# Changing a nanobody's interface with an HPr family protein

The starting design is a 120-residue nanobody modelled against a bacterial HPr family phosphocarrier protein.

Target sequence: MEFRASFVINNKLGLHARPAAKLAKLACAYKAQVFLVRAGQMADAKSVLDILTLACPPGTNLEVVAKGPDAEEAIEAILKLVKEKFGEE

Starting nanobody: QWQLVESGGGLVQAGGSLRLSCTASGFTFRNLLAGWYRQTAGNEREWVALIDPDGRIAYADSVKGRFTISRDNAKNTVYLQMNSLKPEDTAVYYCTALGRVGPYDWADYWGQGTPVTVSS

Structure prediction before any mutation:
């Protein structure tokens, strides 16, 4: 089952190494495949390298796509992490 | 516990070269993403070159063709060869190791930084 959601990067420093590591760690806890999409560029949300190559400053619009048995839970967890600004300002 | 030790920084004239080294102790680079970030005064750290456990490499556009990252797992060391240096490359360079180190443990390890100054 596939689920999608959109969000905006809202932490002060954007999707840099520490938030990317937190996002990848969170995504790895789920069985679903999880992807981030920026302007047509797709990145594996379980890969810190892929996430970092998106180079998302604050204000970037992203889509998250999850496919698998726990896809909805994965999306919900990722949206919460973003809302909490990855534990940053 | 763990340690990242950077070396190889310094002062160099534009057009010159430097080789940065980063050696890990207390953990291994083998299964982690490793690489280099840099920071100029008053600015955020920006990624420069990254290498993942599978050997995939990414370079920031500003350094492509001039910088080369490599990893020597036997020496637990990551290198950044910096050629054709420009004054804009002046920054403090930080080594980093990121990723899973245990079932529930994730590394977010950073070196203390090594200054690089490129004079014109």
């Amino acid at each position: 089952m596939e689920f999608r959601a959109s969000f905006v990067i809202n932490n002060k420093l954007g999707l840099h190494a520490r938030p990317a590591a937190k996002l990848a760690k969170l995504a790895c806890a789920y069985k679903a495949q999880v992807f981030l999409v920026r302007a047509g560029q797709m990145a594996d949300a379980k890969s810190v390298l892929d996430i970092l190559t998106l180079a998302c400053p604050p204000g970037t619009n992203l889509e998250v796509v999850a496919k698998g048995p726990d896809a909805e839970e994965a999306i919900e967890a990722i949206l919460k992490l973003v809302k909490e600004k990855f534990g940053e300002e | 516990q763990w340690q990242l030790v950077e070396s190889g920084g310094g002062l160099v004239q534009a057009g010159g070269s430097l080789r940065l080294s980063c050696t890990a102790s207390g953990f291994t680079f083998r299964n982690l993403l490793a690489g280099w970030y840099r920071q100029t005064a008053g600015n955020e750290r920006e990624w420069v070159a990254l290498i993942d456990p599978d050997g995939r490499i990414a370079y920031a556009d500003s350094v492509k063709g001039r910088f080369t990252i490599s990893r020597d797992n036997a020496k637990n060391t990551v290198y950044l060869q910096m050629n054709s240096l420009k004054p804009e490359d002046t920054a403090v360079y930080y080594c980093t190791a990121l990723g899973r180190v245990g079932p529930y443990d994730w590394a977010d390890y950073w070196g203390q930084g090594t200054p690089v100054t490129v004079s014109s």

Residues are numbered sequentially along each chain, without an antibody numbering scheme. All structures and binding effects described here come from computation, and none is an experimental result.

The nanobody sits across two helical stretches of the target. At one, binder Leu33 in CDR1 rests against target Val48 and Leu49. Binder Leu50, Asp52 and Arg56 in CDR2 gather around the same leucine, and the arginine forms a salt bridge with target Asp50.

At the other, the binder's CDR3 places Leu98 against target Ala17, Trp106 against target Lys25 and Asp108 against target Arg18. From the binder's framework, Glu44 touches target Leu13 and Trp110 touches target Ala17.

Each step makes changes to the parent sequence, meaning the best nanobody so far.

## Step 1: Leu50→Thr and Asp108→Glu

Binder Leu50 touches target Leu49 and Leu52, while binder Asp108 pairs with target Arg18. What follows from a small polar residue and a longer acid?

Prediction: The changes are predicted to weaken binding, so the parent sequence stays. The variant has no reliable placement on the target. Threonine may cover the two leucines poorly, but the effects of the changes cannot be separated.

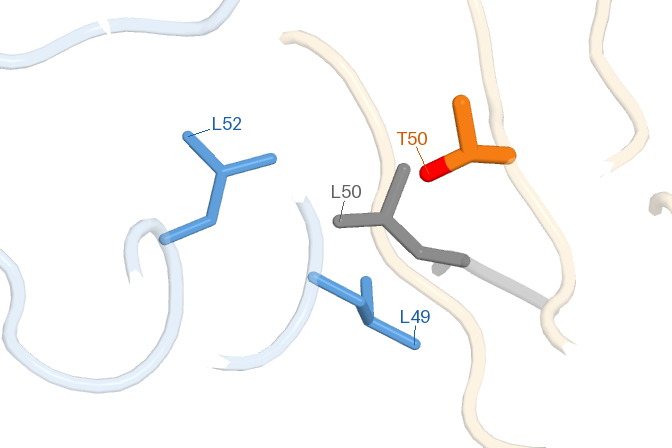
Leu50→Thr, with the old side chain in gray, the new one in orange and target Leu49 and Leu52 in blue. Only one of the repeated predictions is pictured each time, with dashes for its possible hydrogen bonds; a bond that most other predictions lack is treated as absent in the text.

## Step 2: Leu33→Glu and Trp106→Leu

Binder Leu33 meets target Val48 and Leu49, and binder Trp106 leans on target Lys25. How do an acid and a smaller hydrophobic residue fare here?

Prediction: The predicted effect is negative, and neither change is kept. The new contacts are uncertain, though burying a charge against nonpolar side chains would plausibly be costly.

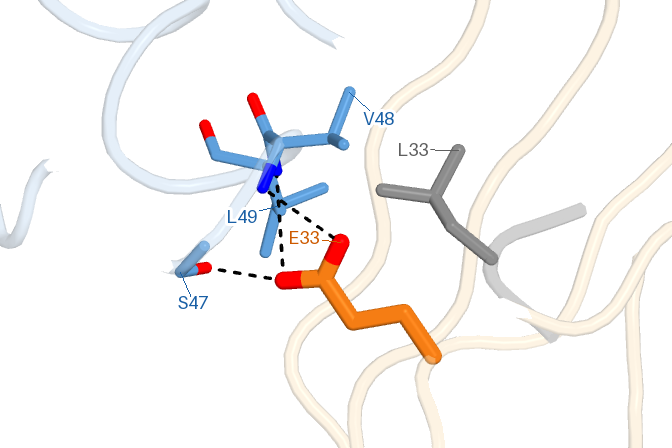
Leu33→Glu beside target Ser47, Val48 and Leu49.

## Step 3: Leu33→Tyr and Tyr104→Phe

Binder Leu33 lies against target Val48 and Leu49, whereas binder Tyr104 has no consistent partner. What if the first gains a ring and the second loses its hydroxyl?

Prediction: This pair is predicted to be harmful and is dropped. No dependable binding arrangement emerges. Tyrosine may be too bulky for the space that leucine fills.

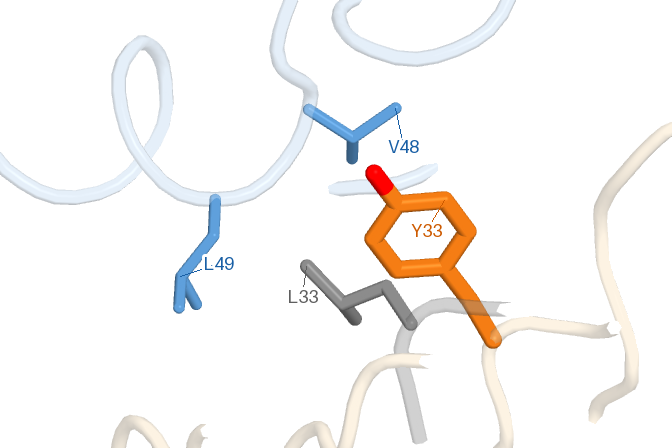
Leu33→Tyr with target Val48 and Leu49.

## Step 4: Leu33→Glu and Arg56→Leu

Both binder residues touch target Leu49, with the leucine also reaching target Val48 and the arginine pairing with target Asp50. What happens when this face becomes more negative?

Prediction: The changes are predicted to weaken binding, leaving the parent sequence in place. The modelled complex is unreliable, but leucine cannot form a salt bridge, and glutamate probably suits the nonpolar patch poorly.

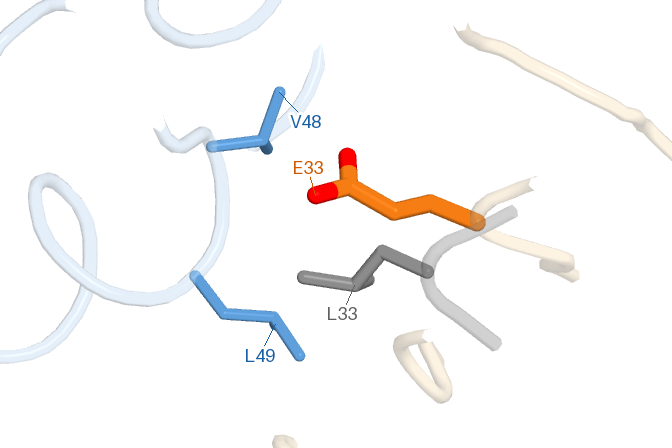
Leu33→Glu next to target Val48 and Leu49.

## Step 5: Leu50→Arg and Asp108→Ser

Binder Leu50 covers target Leu49 and Leu52, and binder Asp108 forms a salt bridge with target Arg18. What comes of adding one charge and removing another?

Prediction: The predicted effect is negative, and the variant is set aside. Its position on the target is unresolved. A long charged side chain among leucines and the missing acid are both possible causes.

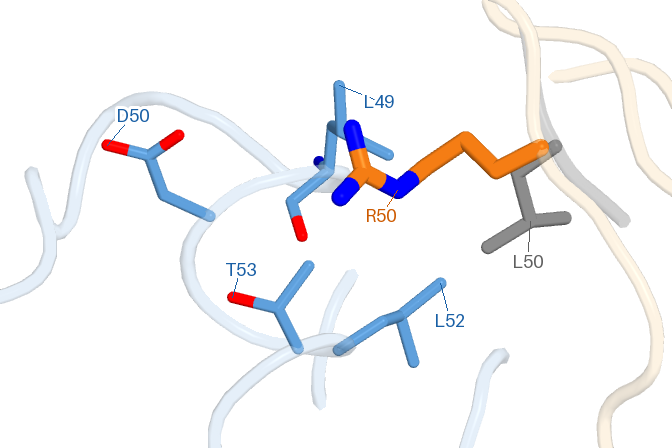
Leu50→Arg, overlaid on the parent's pose, with target Leu49, Asp50, Leu52 and Thr53.

## Step 6: Leu33→Phe and Asp52→Ser

Binder Leu33 contacts target Val48 and Leu49, and binder Asp52 also touches that leucine. How does the patch respond to one larger neighbour and one smaller?

Prediction: Together they are predicted to be harmful, so the starting design remains the parent sequence. No trustworthy contacts can be assigned. Phenylalanine keeps the site nonpolar, so its shape or the loss of the aspartate may be responsible.

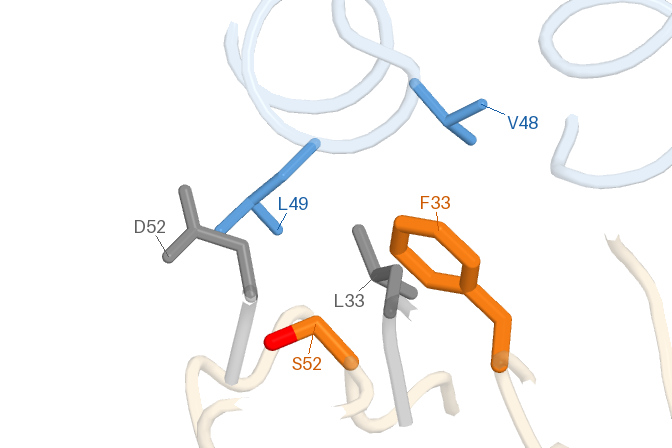
Leu33→Phe and Asp52→Ser near target Val48 and Leu49.

## Step 7: Trp106→Glu and Asp108→Glu

Binder Trp106 rests on target Lys25, and binder Asp108 pairs with target Arg18. What do two glutamates do in this part of CDR3?

Prediction: They are predicted to strengthen binding, and the variant becomes the parent sequence. Binder Glu106 makes a backbone hydrogen bond to target Arg18 and touches target Ala21. Binder Glu108 hydrogen bonds to target His16 and lies against target Ala17.

Elsewhere, binder Leu33 reaches target Leu52, and binder Trp47 hydrogen bonds to the backbone of target Thr53. Target Leu49 gains binder Ala58 as a neighbour and loses binder Asp52. The longer acid at 108 may help the nanobody settle differently, though neither change is tested alone.

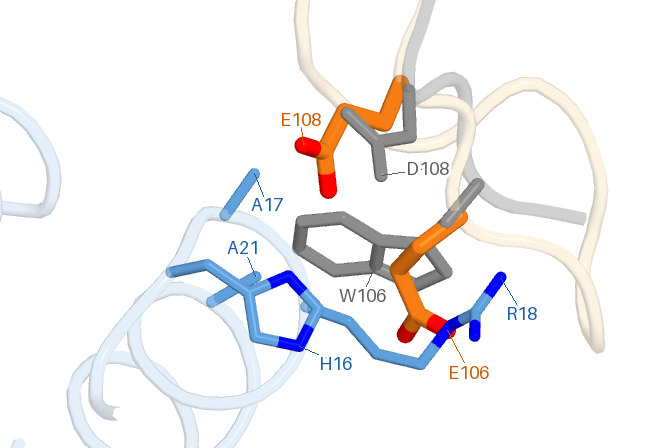
Trp106→Glu and Asp108→Glu, with the old binder overlaid on the new pose, beside target His16, Ala17, Arg18 and Ala21.

## Step 8: Leu33→Ile and Glu108→Asp

Binder Leu33 now touches target Val48, Leu49 and Leu52, while binder Glu108 meets target His16 and Ala17. Do two conservative changes matter?

Prediction: They are predicted to weaken binding and are not retained. The variant cannot be placed with confidence. Since both changes preserve chemical class, branching or reach probably matters.

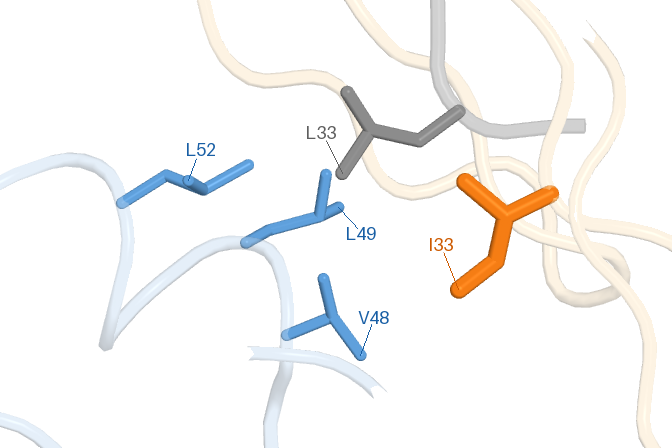
Leu33→Ile with target Val48, Leu49 and Leu52.

## Step 9: Ala58→Tyr and Glu106→Trp

Binder Ala58 touches target Leu49, and binder Glu106 contacts target Arg18 and Ala21. What is the effect of an aromatic residue at each site?

Prediction: The predicted effect is strongly negative, and the parent sequence stands. With no reliable complex, the cause is uncertain, but tyrosine may crowd a space where alanine fits closely.

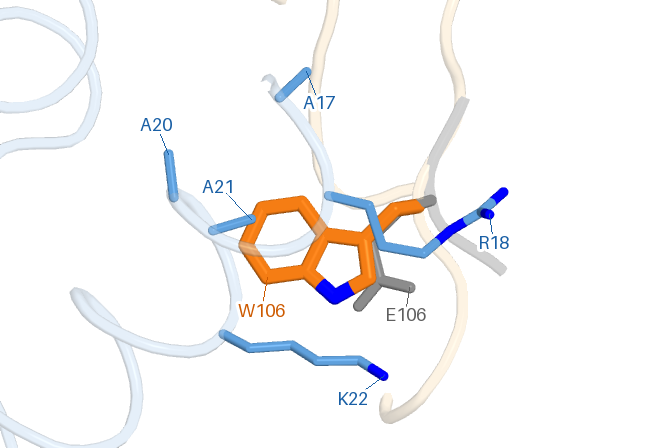
Glu106→Trp, overlaid on the parent's pose, with target Ala17, Arg18, Ala20, Ala21 and Lys22.

## Step 10: Arg56→Thr and Glu106→Gln

Binder Arg56 hydrogen bonds to target Ser47, touches target Leu49 and pairs with target Asp50. Binder Glu106 meets target Arg18 and Ala21. What if both become neutral?

Prediction: The pair is predicted to weaken binding greatly and is discarded. The new contacts are unresolved. Threonine lacks arginine's reach and charge, so the lost salt bridge is a likely contributor.

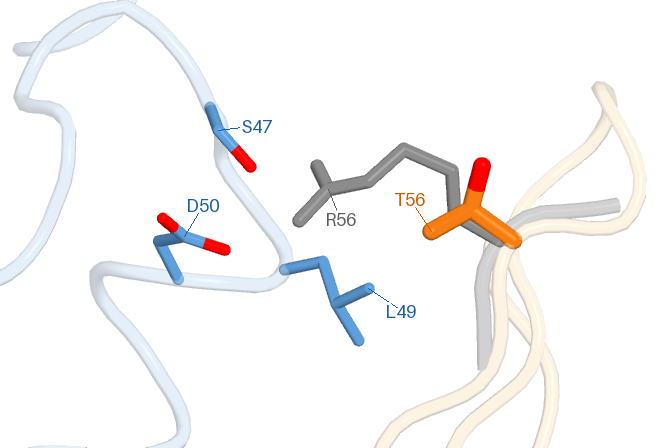
Arg56→Thr, placed on the parent's pose, beside target Ser47, Leu49 and Asp50.

## Step 11: Leu33→Phe and Ala58→Met

Binder Leu33 and Ala58 share target Leu49, and the former also meets target Val48 and Leu52. How does extra hydrophobic bulk fare?

Prediction: It is predicted to be very harmful, and neither change carries forward. No convincing placement is found. The patch may already be too snugly filled for larger side chains.

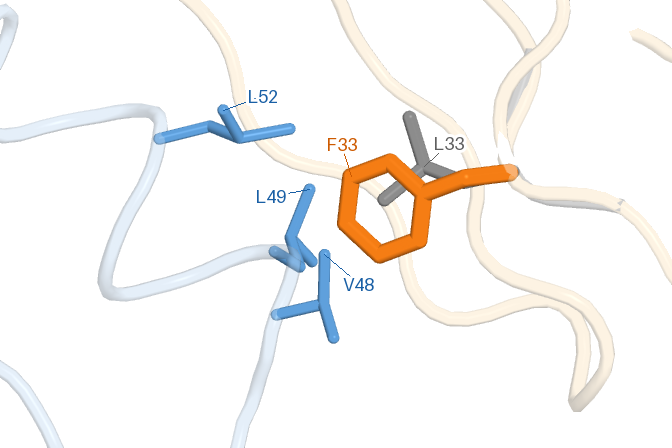
Leu33→Phe, overlaid on the parent's pose, with target Val48, Leu49 and Leu52.

## Step 12: Ala107→Pro and Glu108→Asp

Binder Ala107 makes no lasting contact, while binder Glu108 engages target His16 and Ala17. What follows from a stiffer backbone and a shorter acid?

Prediction: The predicted effect is sharply negative, so the parent sequence is unchanged. The bound geometry is uncertain. Proline could distort the loop, and aspartate could fall short of the histidine.

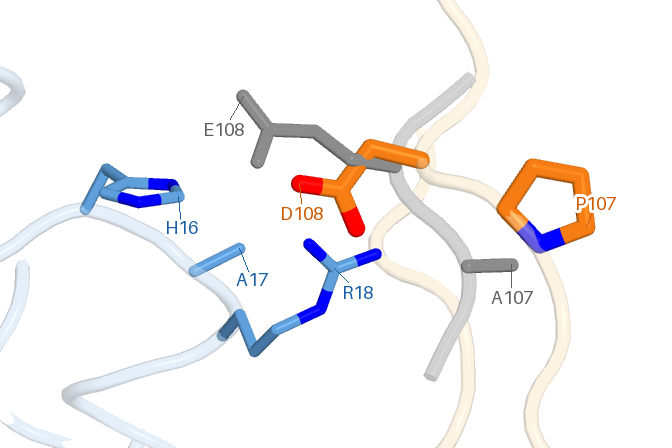
Ala107→Pro and Glu108→Asp, placed on the parent's pose, near target His16, Ala17 and Arg18.

## Step 13: Leu50→Phe and Ala58→Asp

Binder Leu50 sits against target Leu49 and Leu52, and binder Ala58 adjoins the first of these. What do a ring and an acid bring?

Prediction: They are predicted to weaken binding substantially and are dropped. No dependable structure explains why, but the ring may crowd the patch, and the acid may be poorly hydrated beside a leucine.

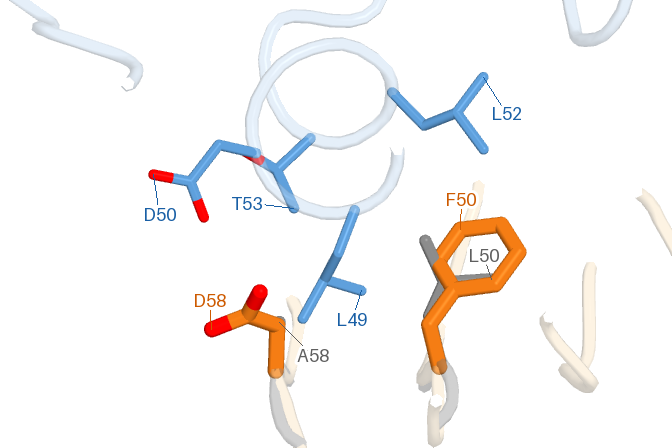
Leu50→Phe and Ala58→Asp, overlaid on the parent's pose, with target Leu49, Asp50, Leu52 and Thr53.

## Step 14: Leu33→Phe and Glu106→Trp

Binder Leu33 nestles among target Val48, Leu49 and Leu52, and binder Glu106 contacts target Arg18 and Ala21. What if each side of the interface gains an aromatic residue?

Prediction: This combination is predicted to be very harmful and is set aside. Its contacts cannot be trusted. Phenylalanine at 33 also appears in steps 6 and 11, which casts suspicion on it without isolating it.

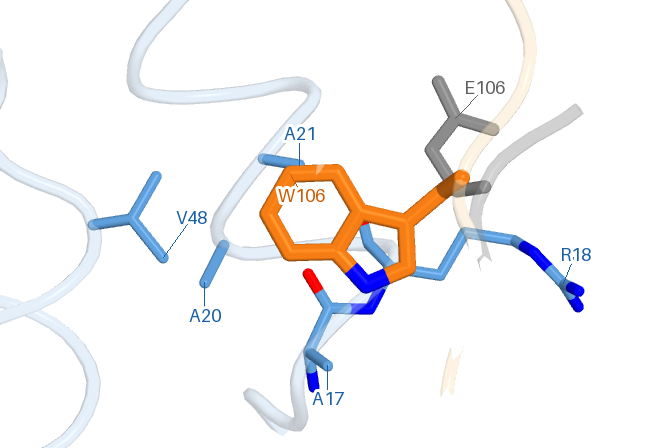
Glu106→Trp, placed on the parent's pose, with target Ala17, Arg18, Ala20, Ala21 and Val48.

## Step 15: Arg56→Ser and Ala58→Val

Binder Arg56 spans target Ser47, Leu49 and Asp50, and binder Ala58 touches the same leucine. How does CDR2 fare with one shortened and the other enlarged?

Prediction: The predicted effect is strongly negative, and the step 7 design remains the parent sequence. The variant has no clear binding position. As in step 10, losing the arginine's salt bridge is a plausible cause.

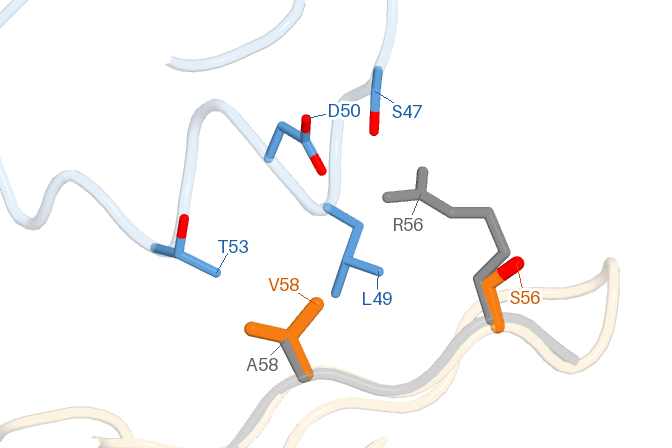
Arg56→Ser and Ala58→Val, overlaid on the parent's pose, with target Ser47, Leu49, Asp50 and Thr53.

## Step 16: Leu32→Ala and Tyr104→Asp

Neither Leu32 in the binder's CDR1 nor Tyr104 in its CDR3 touches the target consistently. What happens when one is trimmed and the other becomes acidic?

Prediction: The changes are predicted to strengthen binding greatly, and both enter the parent sequence. Binder Asp104 lies against target Lys25, forming a salt bridge and a backbone hydrogen bond with it. Binder Asp52 regains target Leu49. The new charge pair is the likeliest explanation, although binder Ala32, still without a regular partner, could help indirectly.

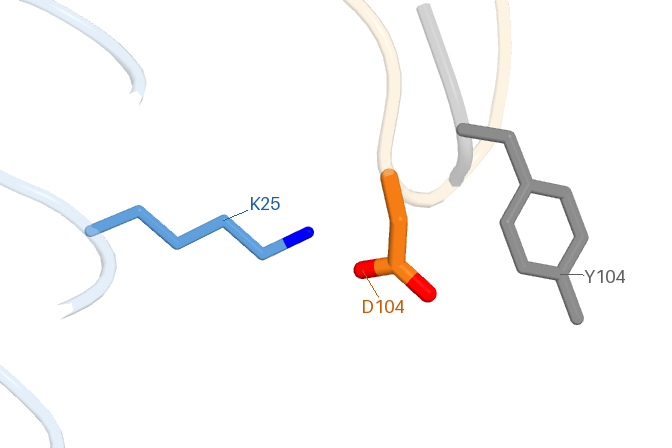
Tyr104→Asp, with the old binder overlaid on the new pose, beside target Lys25.

## Step 17: Arg56→Asn and Asp104→Leu

Binder Arg56 pairs with target Asp50 and contacts target Ser47 and Leu49, while binder Asp104 pairs with target Lys25. What do uncharged replacements do?

Prediction: They are predicted to be harmful and are not kept. Binder Asn56 only grazes target Leu49, and binder Leu104 retains just the backbone hydrogen bond. Binder Glu106 picks up a salt bridge with target Lys25, apparently too little to offset the losses.

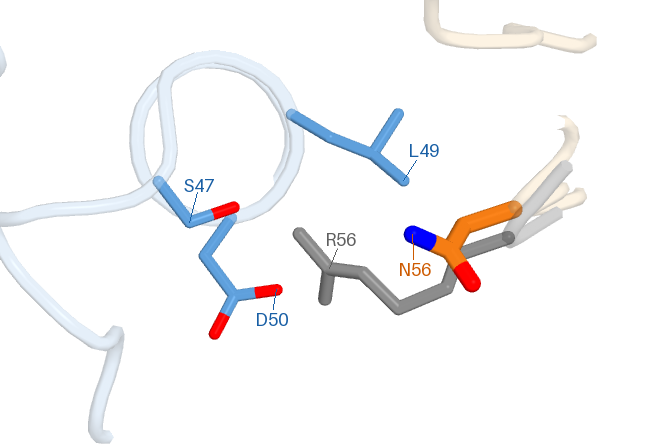
Arg56→Asn beside target Ser47, Leu49 and Asp50.

## Step 18: Leu33→Ile and Ala58→Val

Binder Leu33 reaches target Val48, Leu49 and Leu52, and binder Ala58 meets target Leu49. How do side chains that branch next to the backbone compare?

Prediction: The predicted effect is negative, so the parent sequence stays. Binder Ile33 touches only target Val48, while binder Val58 keeps target Leu49 and adds target Thr53. Binder Asp104 also loses its salt bridge with target Lys25, suggesting that altered packing here can disturb the other side of the interface.

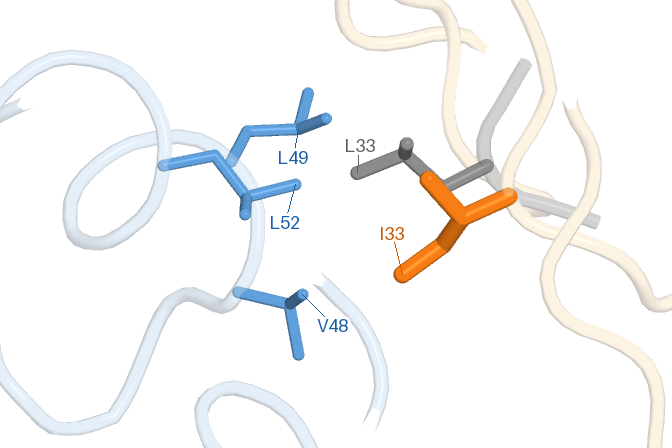
Leu33→Ile near target Val48, Leu49 and Leu52.

## Step 19: Asp105→Glu and Glu106→Trp

In the current parent sequence, binder Asp105 brushes target Arg18, and binder Glu106 lightly touches target Arg18 and Ala21. What comes of a longer acid followed by tryptophan?

Prediction: The pair is predicted to be helpful and is kept. Binder Trp106 makes a backbone hydrogen bond to target Arg18 and spreads over target Ala21, Lys22 and Lys25, while binder Glu105 has no persistent contact. The ring probably suits the alanine and the lysines' hydrocarbon stems. Its different showing in earlier steps may reflect the accompanying changes, or the absence of binder Asp104.

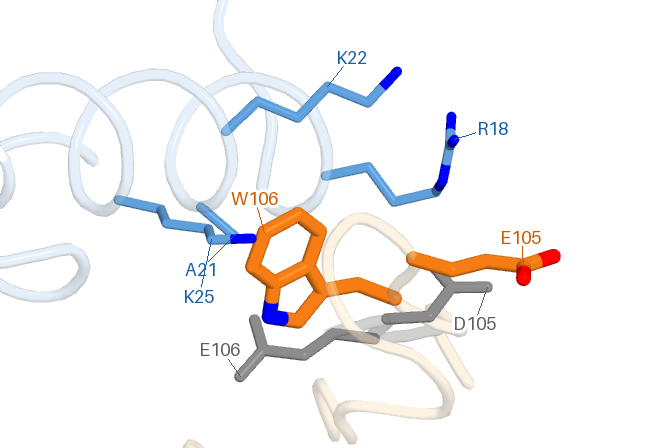
Asp105→Glu and Glu106→Trp with target Arg18, Ala21, Lys22 and Lys25.

## The resulting design: Leu32→Ala, Tyr104→Asp, Asp105→Glu and Asp108→Glu

The step 19 design is the best overall. Its interface is modelled with confidence, and its changes together are predicted to strengthen binding greatly over the start. Binder position 106 ends as it begins, with tryptophan.

Final nanobody: QWQLVESGGGLVQAGGSLRLSCTASGFTFRNALAGWYRQTAGNEREWVALIDPDGRIAYADSVKGRFTISRDNAKNTVYLQMNSLKPEDTAVYYCTALGRVGPDEWAEYWGQGTPVTVSS

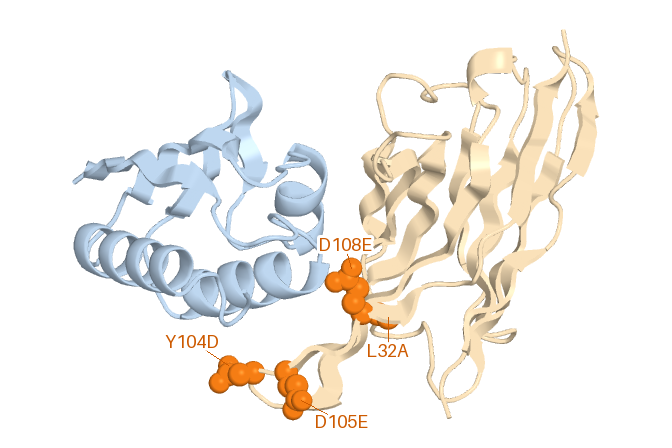
The whole final complex, with the target in pale blue, the binder in pale orange and side chains that differ from the start as orange spheres.

## What this target wants from a binder

Around target Val48, Leu49 and Leu52, the predictions favor closely fitted nonpolar residues: binder Leu33, Leu50 and the small Ala58. At the edge, binder Arg56 supplies the length and positive charge to reach target Ser47 and Asp50, while binder Trp47 rests on target Thr53.

Along the target's basic helix, they favor well-placed acids flanking an aromatic ring. Binder Asp104 pairs with target Lys25, which also makes a hydrogen bond with the backbone of binder Pro103. Binder Glu108 hydrogen bonds to target His16 and the backbone of target Arg18. Binder Trp106 and Leu98 cover the helix surface. Binder Arg100 remains near the like charge of target Lys25, with untested consequences.

The predictions argue against charges or rings at binder positions 33, 50 and 58, isoleucine at 33, short neutral residues at 56 and a shorter side chain at 108. Because every step pairs its changes, these preferences are inferences, and position 106 shows how much a residue's predicted value can depend on the sequence around it.